Side-chain edits in a minibinder against ApaG

The binder covered a surface of β-strands and an adjoining loop on ApaG, a Co2+/Mg2+ efflux protein from a Saprospiraceae bacterium. All structures and outcomes came from computation, and none was measured experimentally.

Target sequence: MTSLTTKGVNVDIKVDFHTESDTDGRAGFIFIYHISIRNHNRFPVQLLSRHWRIFDSNGEVRYVDGEGVVGLQPIIEPDQIFDYSSFCNLSTELGTMSGTYTLENLHSGNLFEVDIPTFELATPAIMN

Starting 69-residue minibinder: MTVDAAVFKQDGKKKLRLQVQYEDEDYPDKKVYEFKEIEISEDASIDEIFDLAEEMADELGVDLDENLV

A model of the two together, with the target as the first chain:
Amino acid sequence: MTSLTTKGVNVDIKVDFHTESDTDGRAGFIFIYHISIRNHNRFPVQLLSRHWRIFDSNGEVRYVDGEGVVGLQPIIEPDQIFDYSSFCNLSTELGTMSGTYTLENLHSGNLFEVDIPTFELATPAIMN
Amino acid sequence: MTVDAAVFKQDGKKKLRLQVQYEDEDYPDKKVYEFKEIEISEDASIDEIFDLAEEMADELGVDLDENLV
Repeated sequence: MTSLTTKGVNVDIKVDFHTESDTDGRAGFIFIYHISIRNHNRFPVQLLSRHWRIFDSNGEVRYVDGEGVVGLQPIIEPDQIFDYSSFCNLSTELGTMSGTYTLENLHSGNLFEVDIPTFELATPAIMN
Repeated sequence: MTVDAAVFKQDGKKKLRLQVQYEDEDYPDKKVYEFKEIEISEDASIDEIFDLAEEMADELGVDLDENLV
């Protein structure tokens, strides 16, 4: 549903609402996001790290910086795709995620950032 | 502290992996990582995957619902 290409790397995102959390700790709303990263460059790239900004409609902002995707640093060859799915909780029914991936051009050794476009996390109830 | 759970395919197998990261007490700028990874069924439902992720987080001593990203 949301897509952006930065420096020849496409990031495509789809979001689904999973469930409410009612266990110990904070009550929450669990979303699933599905990311496809496609390399349109003629050189292979390696996903080294991620940076997330998570906005909750109650005004809370979280920042996450992490190695790769769950520590994986996949090499994405020209015209190849790396797909993964992950989860995010919010305290409310509405928020956003945005960020960047840091990649390495494996032919030059140069690092570059690609944008993760802002996407909305919303429950079906709030969308009505 | 941050917990990330991801599902991906590697070597033709569907996998669920958790990354727990937190700051070192002695060196607050240093991140410490703990990982757990399992192979899951191609047919695993989202509910089953989330339940497995909760079990994996419990084994690492963290609450998935409070820290999930």

The binder's first strand paired with the target's backbone at Ser85 and Ser86, and its sheet lay over target Arg50 and the Val69–Leu72 loop. Its helix and tail covered a largely nonpolar patch around target Ile30 and Phe87. Each mutant was built from and compared with the best design so far, called the reference. Below, residues belong to the binder unless assigned to the target.

The first mutant was Lys9→Arg/Gln19→Glu/Glu66→Asp. Gln19, on the second strand, had hydrogen-bonded to target Arg50 and the target's Glu67 backbone, while the other two made little or no contact. Predicted binding improved, and this mutant became the reference. Glu19 formed a salt bridge with target Arg50 and still lay against target Val70. That charge pairing was the likeliest cause, although it was not tested alone.

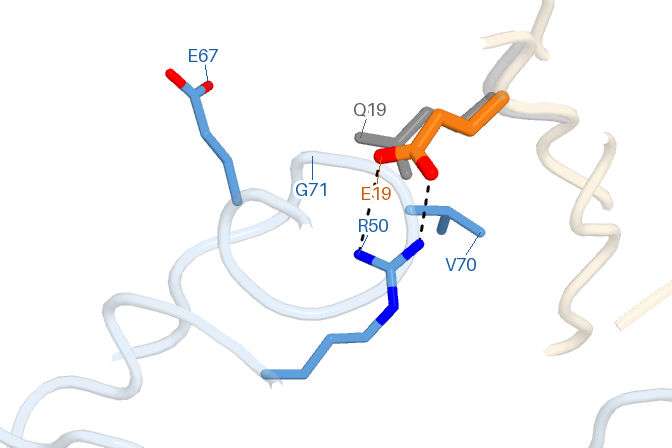
Gln19→Glu beside target Arg50, Glu67 and Val70, with the old side chain gray, the new one orange and target residues blue. These views use one predicted model apiece and draw its polar contacts as dashes; the text follows the consensus of the predictions, so the two can differ.

Ala5→Val/Ala6→Leu/Leu68→Ala changed two first-strand alanines, which touched target Phe87 and Val70 respectively, and a tail leucine resting on target Phe87. The edits appeared highly detrimental to modelled binding. Leu6 reached more of the target loop, but Ala68 lost the leucine's packing and its backbone bonds to target Arg62 and Asn89. A loosened tail or a crowded strand could have been responsible.

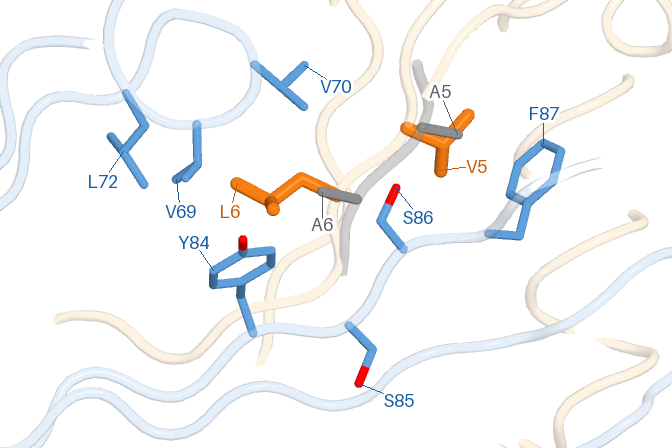
Ala5→Val/Ala6→Leu with target Val70, Tyr84 and Phe87.

In Asp4→Ser/Asp26→Glu/Phe50→Ile, first-strand Asp4 had formed a salt bridge with target Arg50, helical Phe50 had met target Ile30 and Phe87, and Asp26 had no lasting contact. The predicted association was about as strong as in the reference. Ser4 hydrogen-bonded to target Arg50 and Ile50 touched target His18 and Phe87, so each probably preserved enough of the original chemistry.

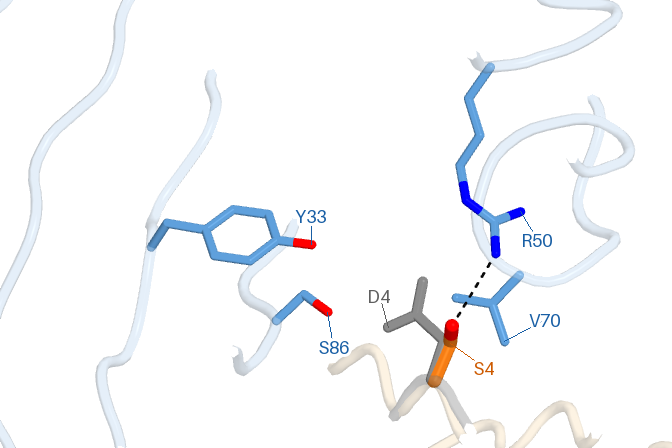
Asp4→Ser with target Arg50, Val70 and Ser86.

Ala6→Ile/Arg17→Ser/Phe50→Asn replaced Phe50 and two neighbours of target Val70, including second-strand Arg17, which bonded to its backbone. The mutant was predicted to bind far more loosely. Ile6 gained contacts, but Ser17 lacked the hydrogen bond and Asn50 only grazed the target. A polar amide plausibly suited the nonpolar patch poorly, though any of the edits could have contributed.

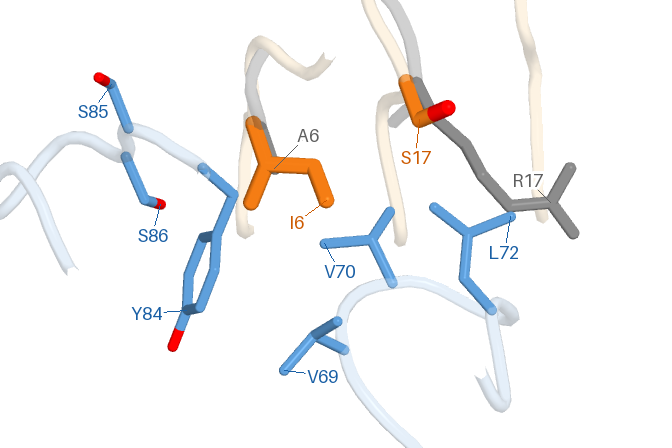
Ala6→Ile/Arg17→Ser with target Val69, Val70 and Leu72.

Asp4→Ser/Lys15→Tyr removed the Asp4 salt bridge and changed a second-strand lysine that had no stable target partner. Computed binding stayed roughly level. Ser4 again hydrogen-bonded to target Arg50 and Tyr15 found no partner, suggesting that a neutral hydrogen bond could suffice at position 4.

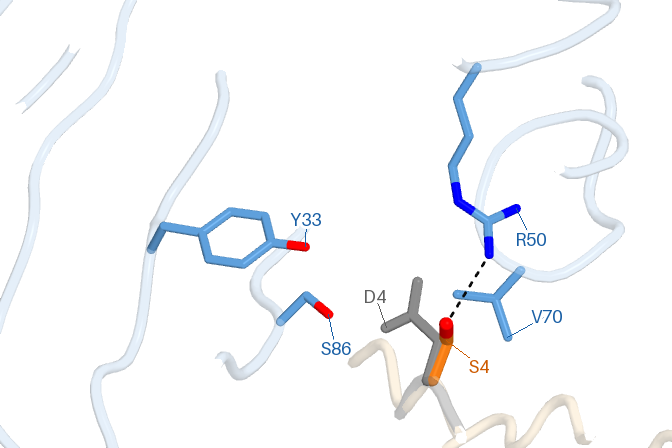
Asp4→Ser with target Tyr33, Arg50 and Ser86.

Glu19→Asp/Glu37→Val shortened the other acid paired with target Arg50 and replaced a third-strand residue that brushed target Leu72. Predicted binding was severely impaired. Asp19 still touched target Val70 but formed no salt bridge, and Phe35 lost its hold on the target loop. Aspartate, one methylene shorter, probably could not carry the charge far enough.

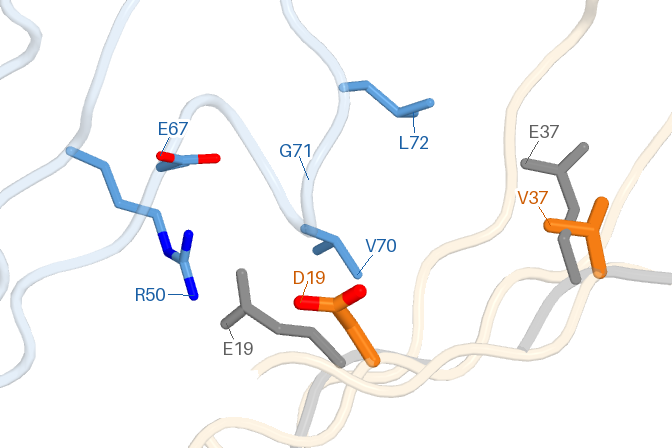
Glu19→Asp/Glu37→Val with target Arg50, Val70 and Leu72.

Asp65→Phe/Asp66→Glu altered the tail, where Asp65 hydrogen-bonded to target Thr23 and Asp66 had no persistent contact. The pair appeared inconsequential for modelled binding. Phe65 settled against target Ile30 and kept the backbone bond to target Asn89. The new packing may have merely offset the lost side-chain hydrogen bond and other contacts lost nearby.

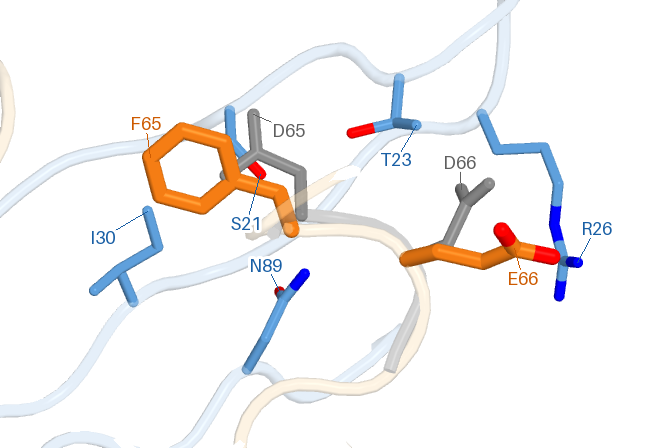
Asp65→Phe/Asp66→Glu with target Thr23, Ile30 and Asn89.

Asp29→Gly/Asp65→Tyr replaced the same partner of target Thr23, along with a loop residue outside the interface. The predicted association was stronger than in the reference, and both edits were carried forward. Tyr65 met target Ile30 and Asn89 just as phenylalanine had, so these contacts did not explain the gain. Either the tyrosine hydroxyl or the backbone freedom of Gly29 might have helped.

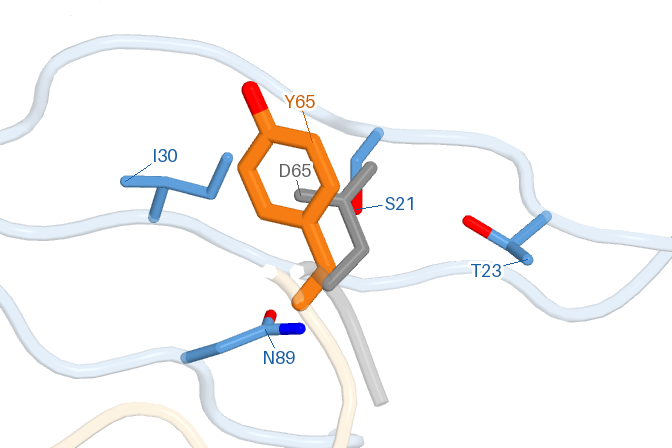
Asp65→Tyr with target Thr23, Ile30 and Asn89.

In Arg17→His/Asp47→Ser/Val69→Ser, Arg17 had held target Val70, helical Asp47 had skimmed target His18, and the binder's terminal Val69 had nestled against target Ile54 and Val64. The mutant was expected to bind much more loosely. His17 preserved the arginine's contacts, whereas Ser69 exchanged its packing for a backbone bond to target Tyr33. Loss of the nonpolar terminal anchor seemed the most likely cause.

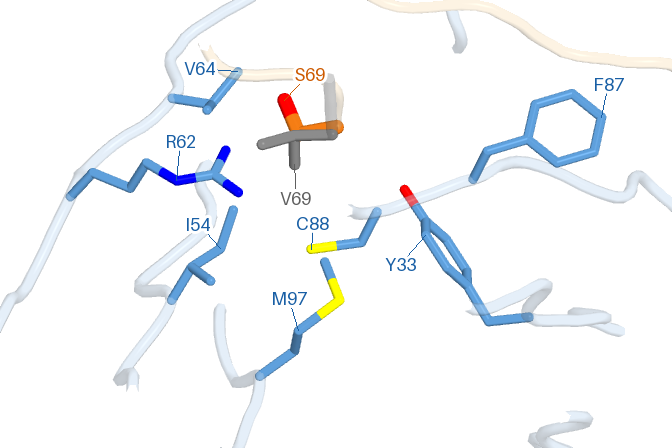
Binder Val69→Ser with target Tyr33, Ile54 and Val64.

Ala5→Gln/Glu19→Asp changed the alanine on target Phe87 and the glutamate paired with target Arg50. With these edits, computed binding fell sharply. Gln5 retained the alanine's contacts, while Asp19 bonded to the backbone of target Gly71 and again missed the salt bridge. This supported a need for length at position 19, without excluding a cost from Gln5.

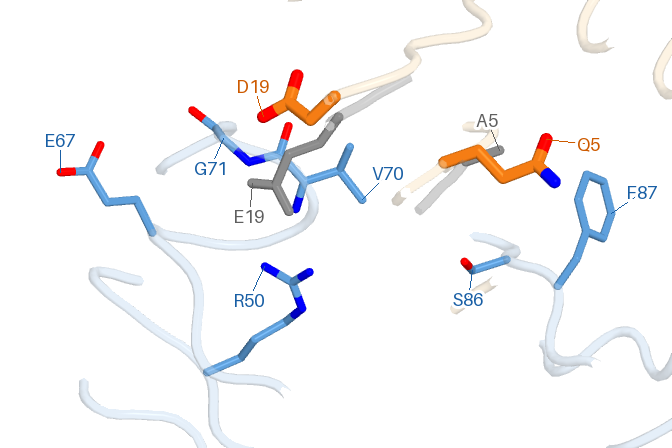
Ala5→Gln/Glu19→Asp with target Arg50, Gly71 and Phe87.

Thr2→Ile/Asp4→Ser/Tyr65→Leu altered residues contacting target Val64, Arg50 and Ile30, respectively. Predicted binding was impaired. Ile2 made only glancing contact, Ser4 hydrogen-bonded to target Arg50, and Leu65 no longer lay on target Ile30. Because Ser4 had been tolerated earlier, the packing lost at position 2 or 65 was the more plausible explanation.

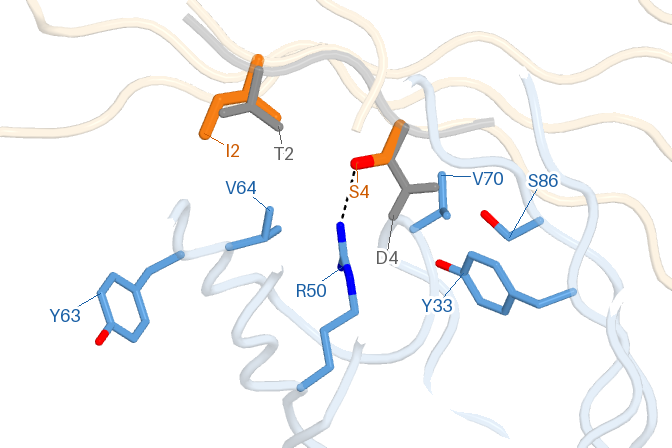
Thr2→Ile/Asp4→Ser with target Arg50, Tyr63 and Val64.

Phe50→Leu/Leu60→Phe changed two helix residues, of which only Phe50 engaged the target, at His18, Ile30 and Phe87. The exchange appeared to matter little for predicted binding. Leu50 retained only target Phe87, and Asp47 gained a hydrogen bond to target His18. A smaller hydrophobic residue seemed adequate, perhaps aided by that new bond.

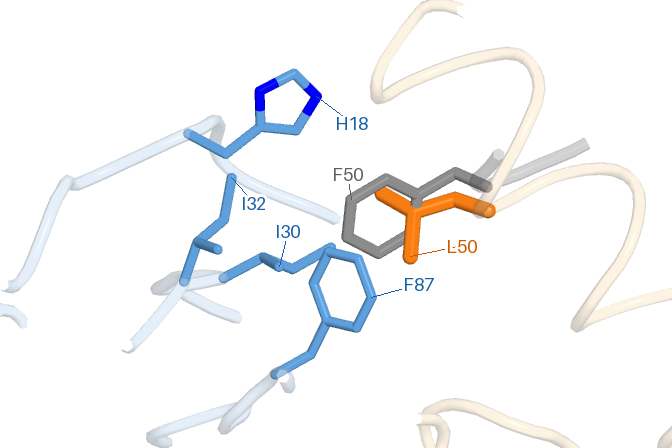
Phe50→Leu with target His18, Ile30 and Phe87.

Asp4→His/Ala6→Tyr replaced two residues lying on target Val70, with Asp4 also bonded to target Arg50 and Ser86. The modelled association was weaker than in the reference. His4 scarcely reached the target, and although Tyr6 hydrogen-bonded to target Arg50, Arg17 lost its bond to the target loop. The ring may have disturbed its neighbours while only partly replacing the acid.

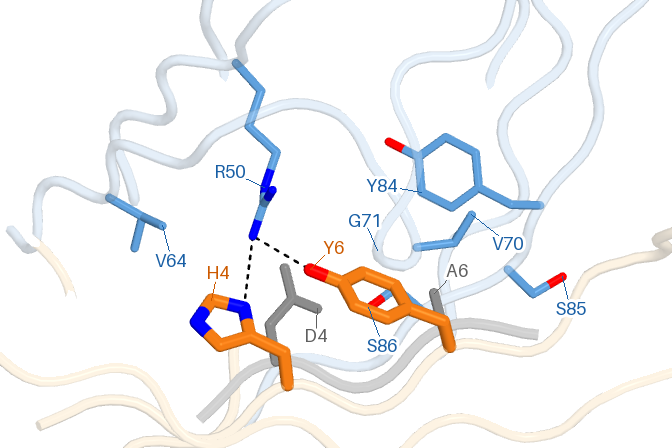
Asp4→His/Ala6→Tyr with target Arg50, Val70 and Tyr84.

Glu37→Gln/Phe50→Leu/Leu60→Phe again took Phe50 off the nonpolar patch and also changed Glu37, which had no steady contact in this reference. The mutant was predicted to bind much as before. Leu50 touched target Ile30 and Phe87, Gln37 brushed target Leu72, and Asp47 again bonded to target His18. An aromatic ring thus seemed dispensable at position 50.

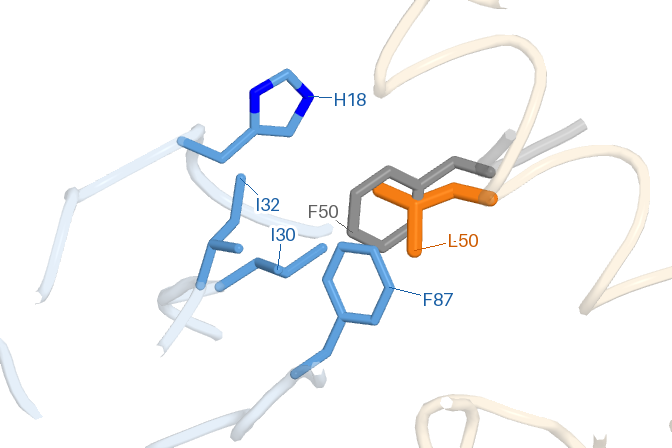
Phe50→Leu with target Ile30, Ile32 and Phe87.

In Val7→Lys/Ile49→Tyr, first-strand Val7 had paired with the backbone of target Ser85, and helical Ile49 had lightly touched target Phe87. Computed binding dropped steeply. Both new side chains packed against those same partners, yet Arg17, Glu19 and Phe35 each lost an interaction with target Val70. The longer side chains may have shifted the binder's sheet against the target loop.

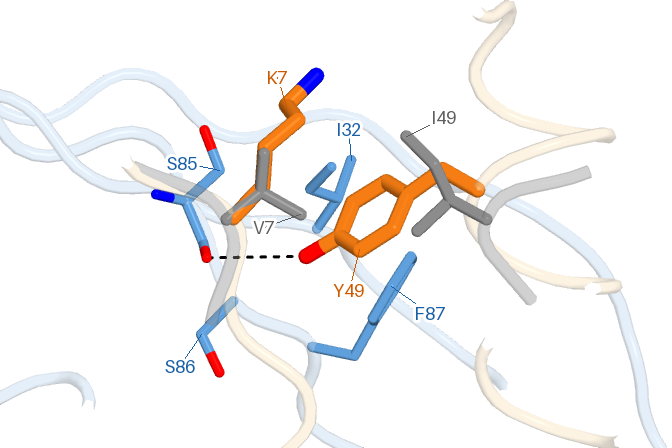
Val7→Lys/Ile49→Tyr with target Ser85 and Phe87.

Ala6→Ile/Glu19→Arg/Phe35→Tyr changed one residue on each strand, all touching target Val70. Predicted binding was greatly impaired. Tyr35 kept the phenylalanine's contacts and Ile6 added others, but Arg19 put a positive charge beside target Arg50, where the salt bridge had been. Repulsion was the probable cause, possibly compounded by bulk at position 6.

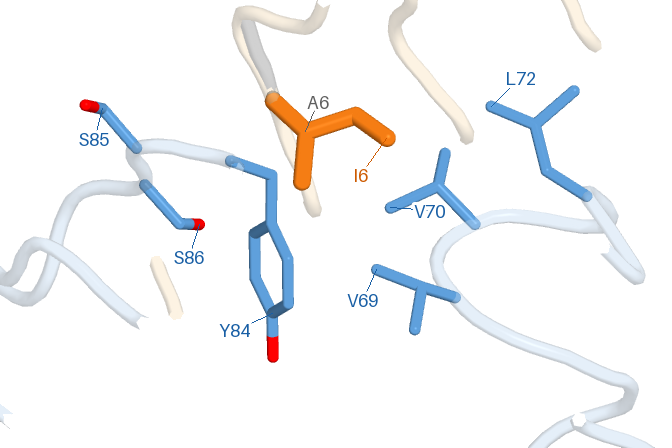
Ala6→Ile with target Val69, Val70, Leu72 and Tyr84.

The best design overall carried Lys9→Arg/Gln19→Glu/Asp29→Gly/Asp65→Tyr/Glu66→Asp. Its interface was modelled with confidence, and its predicted binding was far better than that of the starting design.

Final sequence: MTVDAAVFRQDGKKKLRLEVQYEDEDYPGKKVYEFKEIEISEDASIDEIFDLAEEMADELGVDLYDNLV

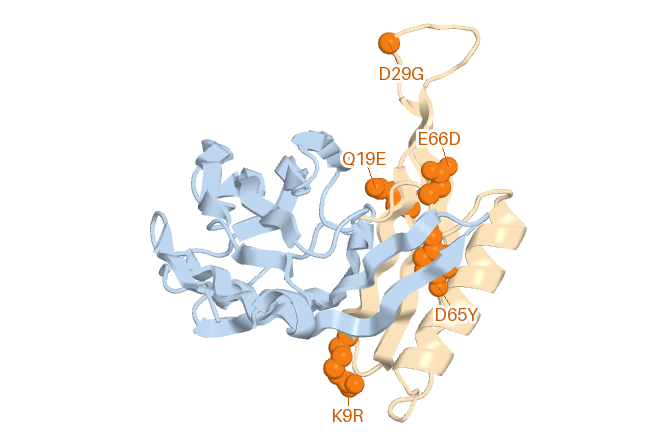
The final complex, with the target pale blue, the binder pale orange and side chains that differ from the start as orange spheres.

The predictions favored a binder that paired its first strand with the target and met target Arg50 with glutamate at position 19, supported by aspartate or serine at position 4. Ala6, Phe8, Arg17 and Phe35 covered the target's Val70 loop. Toward target Ile30 and Phe87, the favored residues were phenylalanine, leucine or isoleucine at 50, tyrosine at 65 (gained together with Gly29) and leucine at 68, with the terminal valine resting on target Ile54 and Val64.

The predictions disfavored a shorter acid or a positive charge at 19, histidine at 4, polar residues at 50 or 69, alanine at 68, and larger side chains at 5, 6, 7 or 49. Each of these came with other edits, so their individual costs remained inferences. Extra contacts from bulky residues at position 6 never made up for the accompanying loss of a salt bridge or a nonpolar anchor.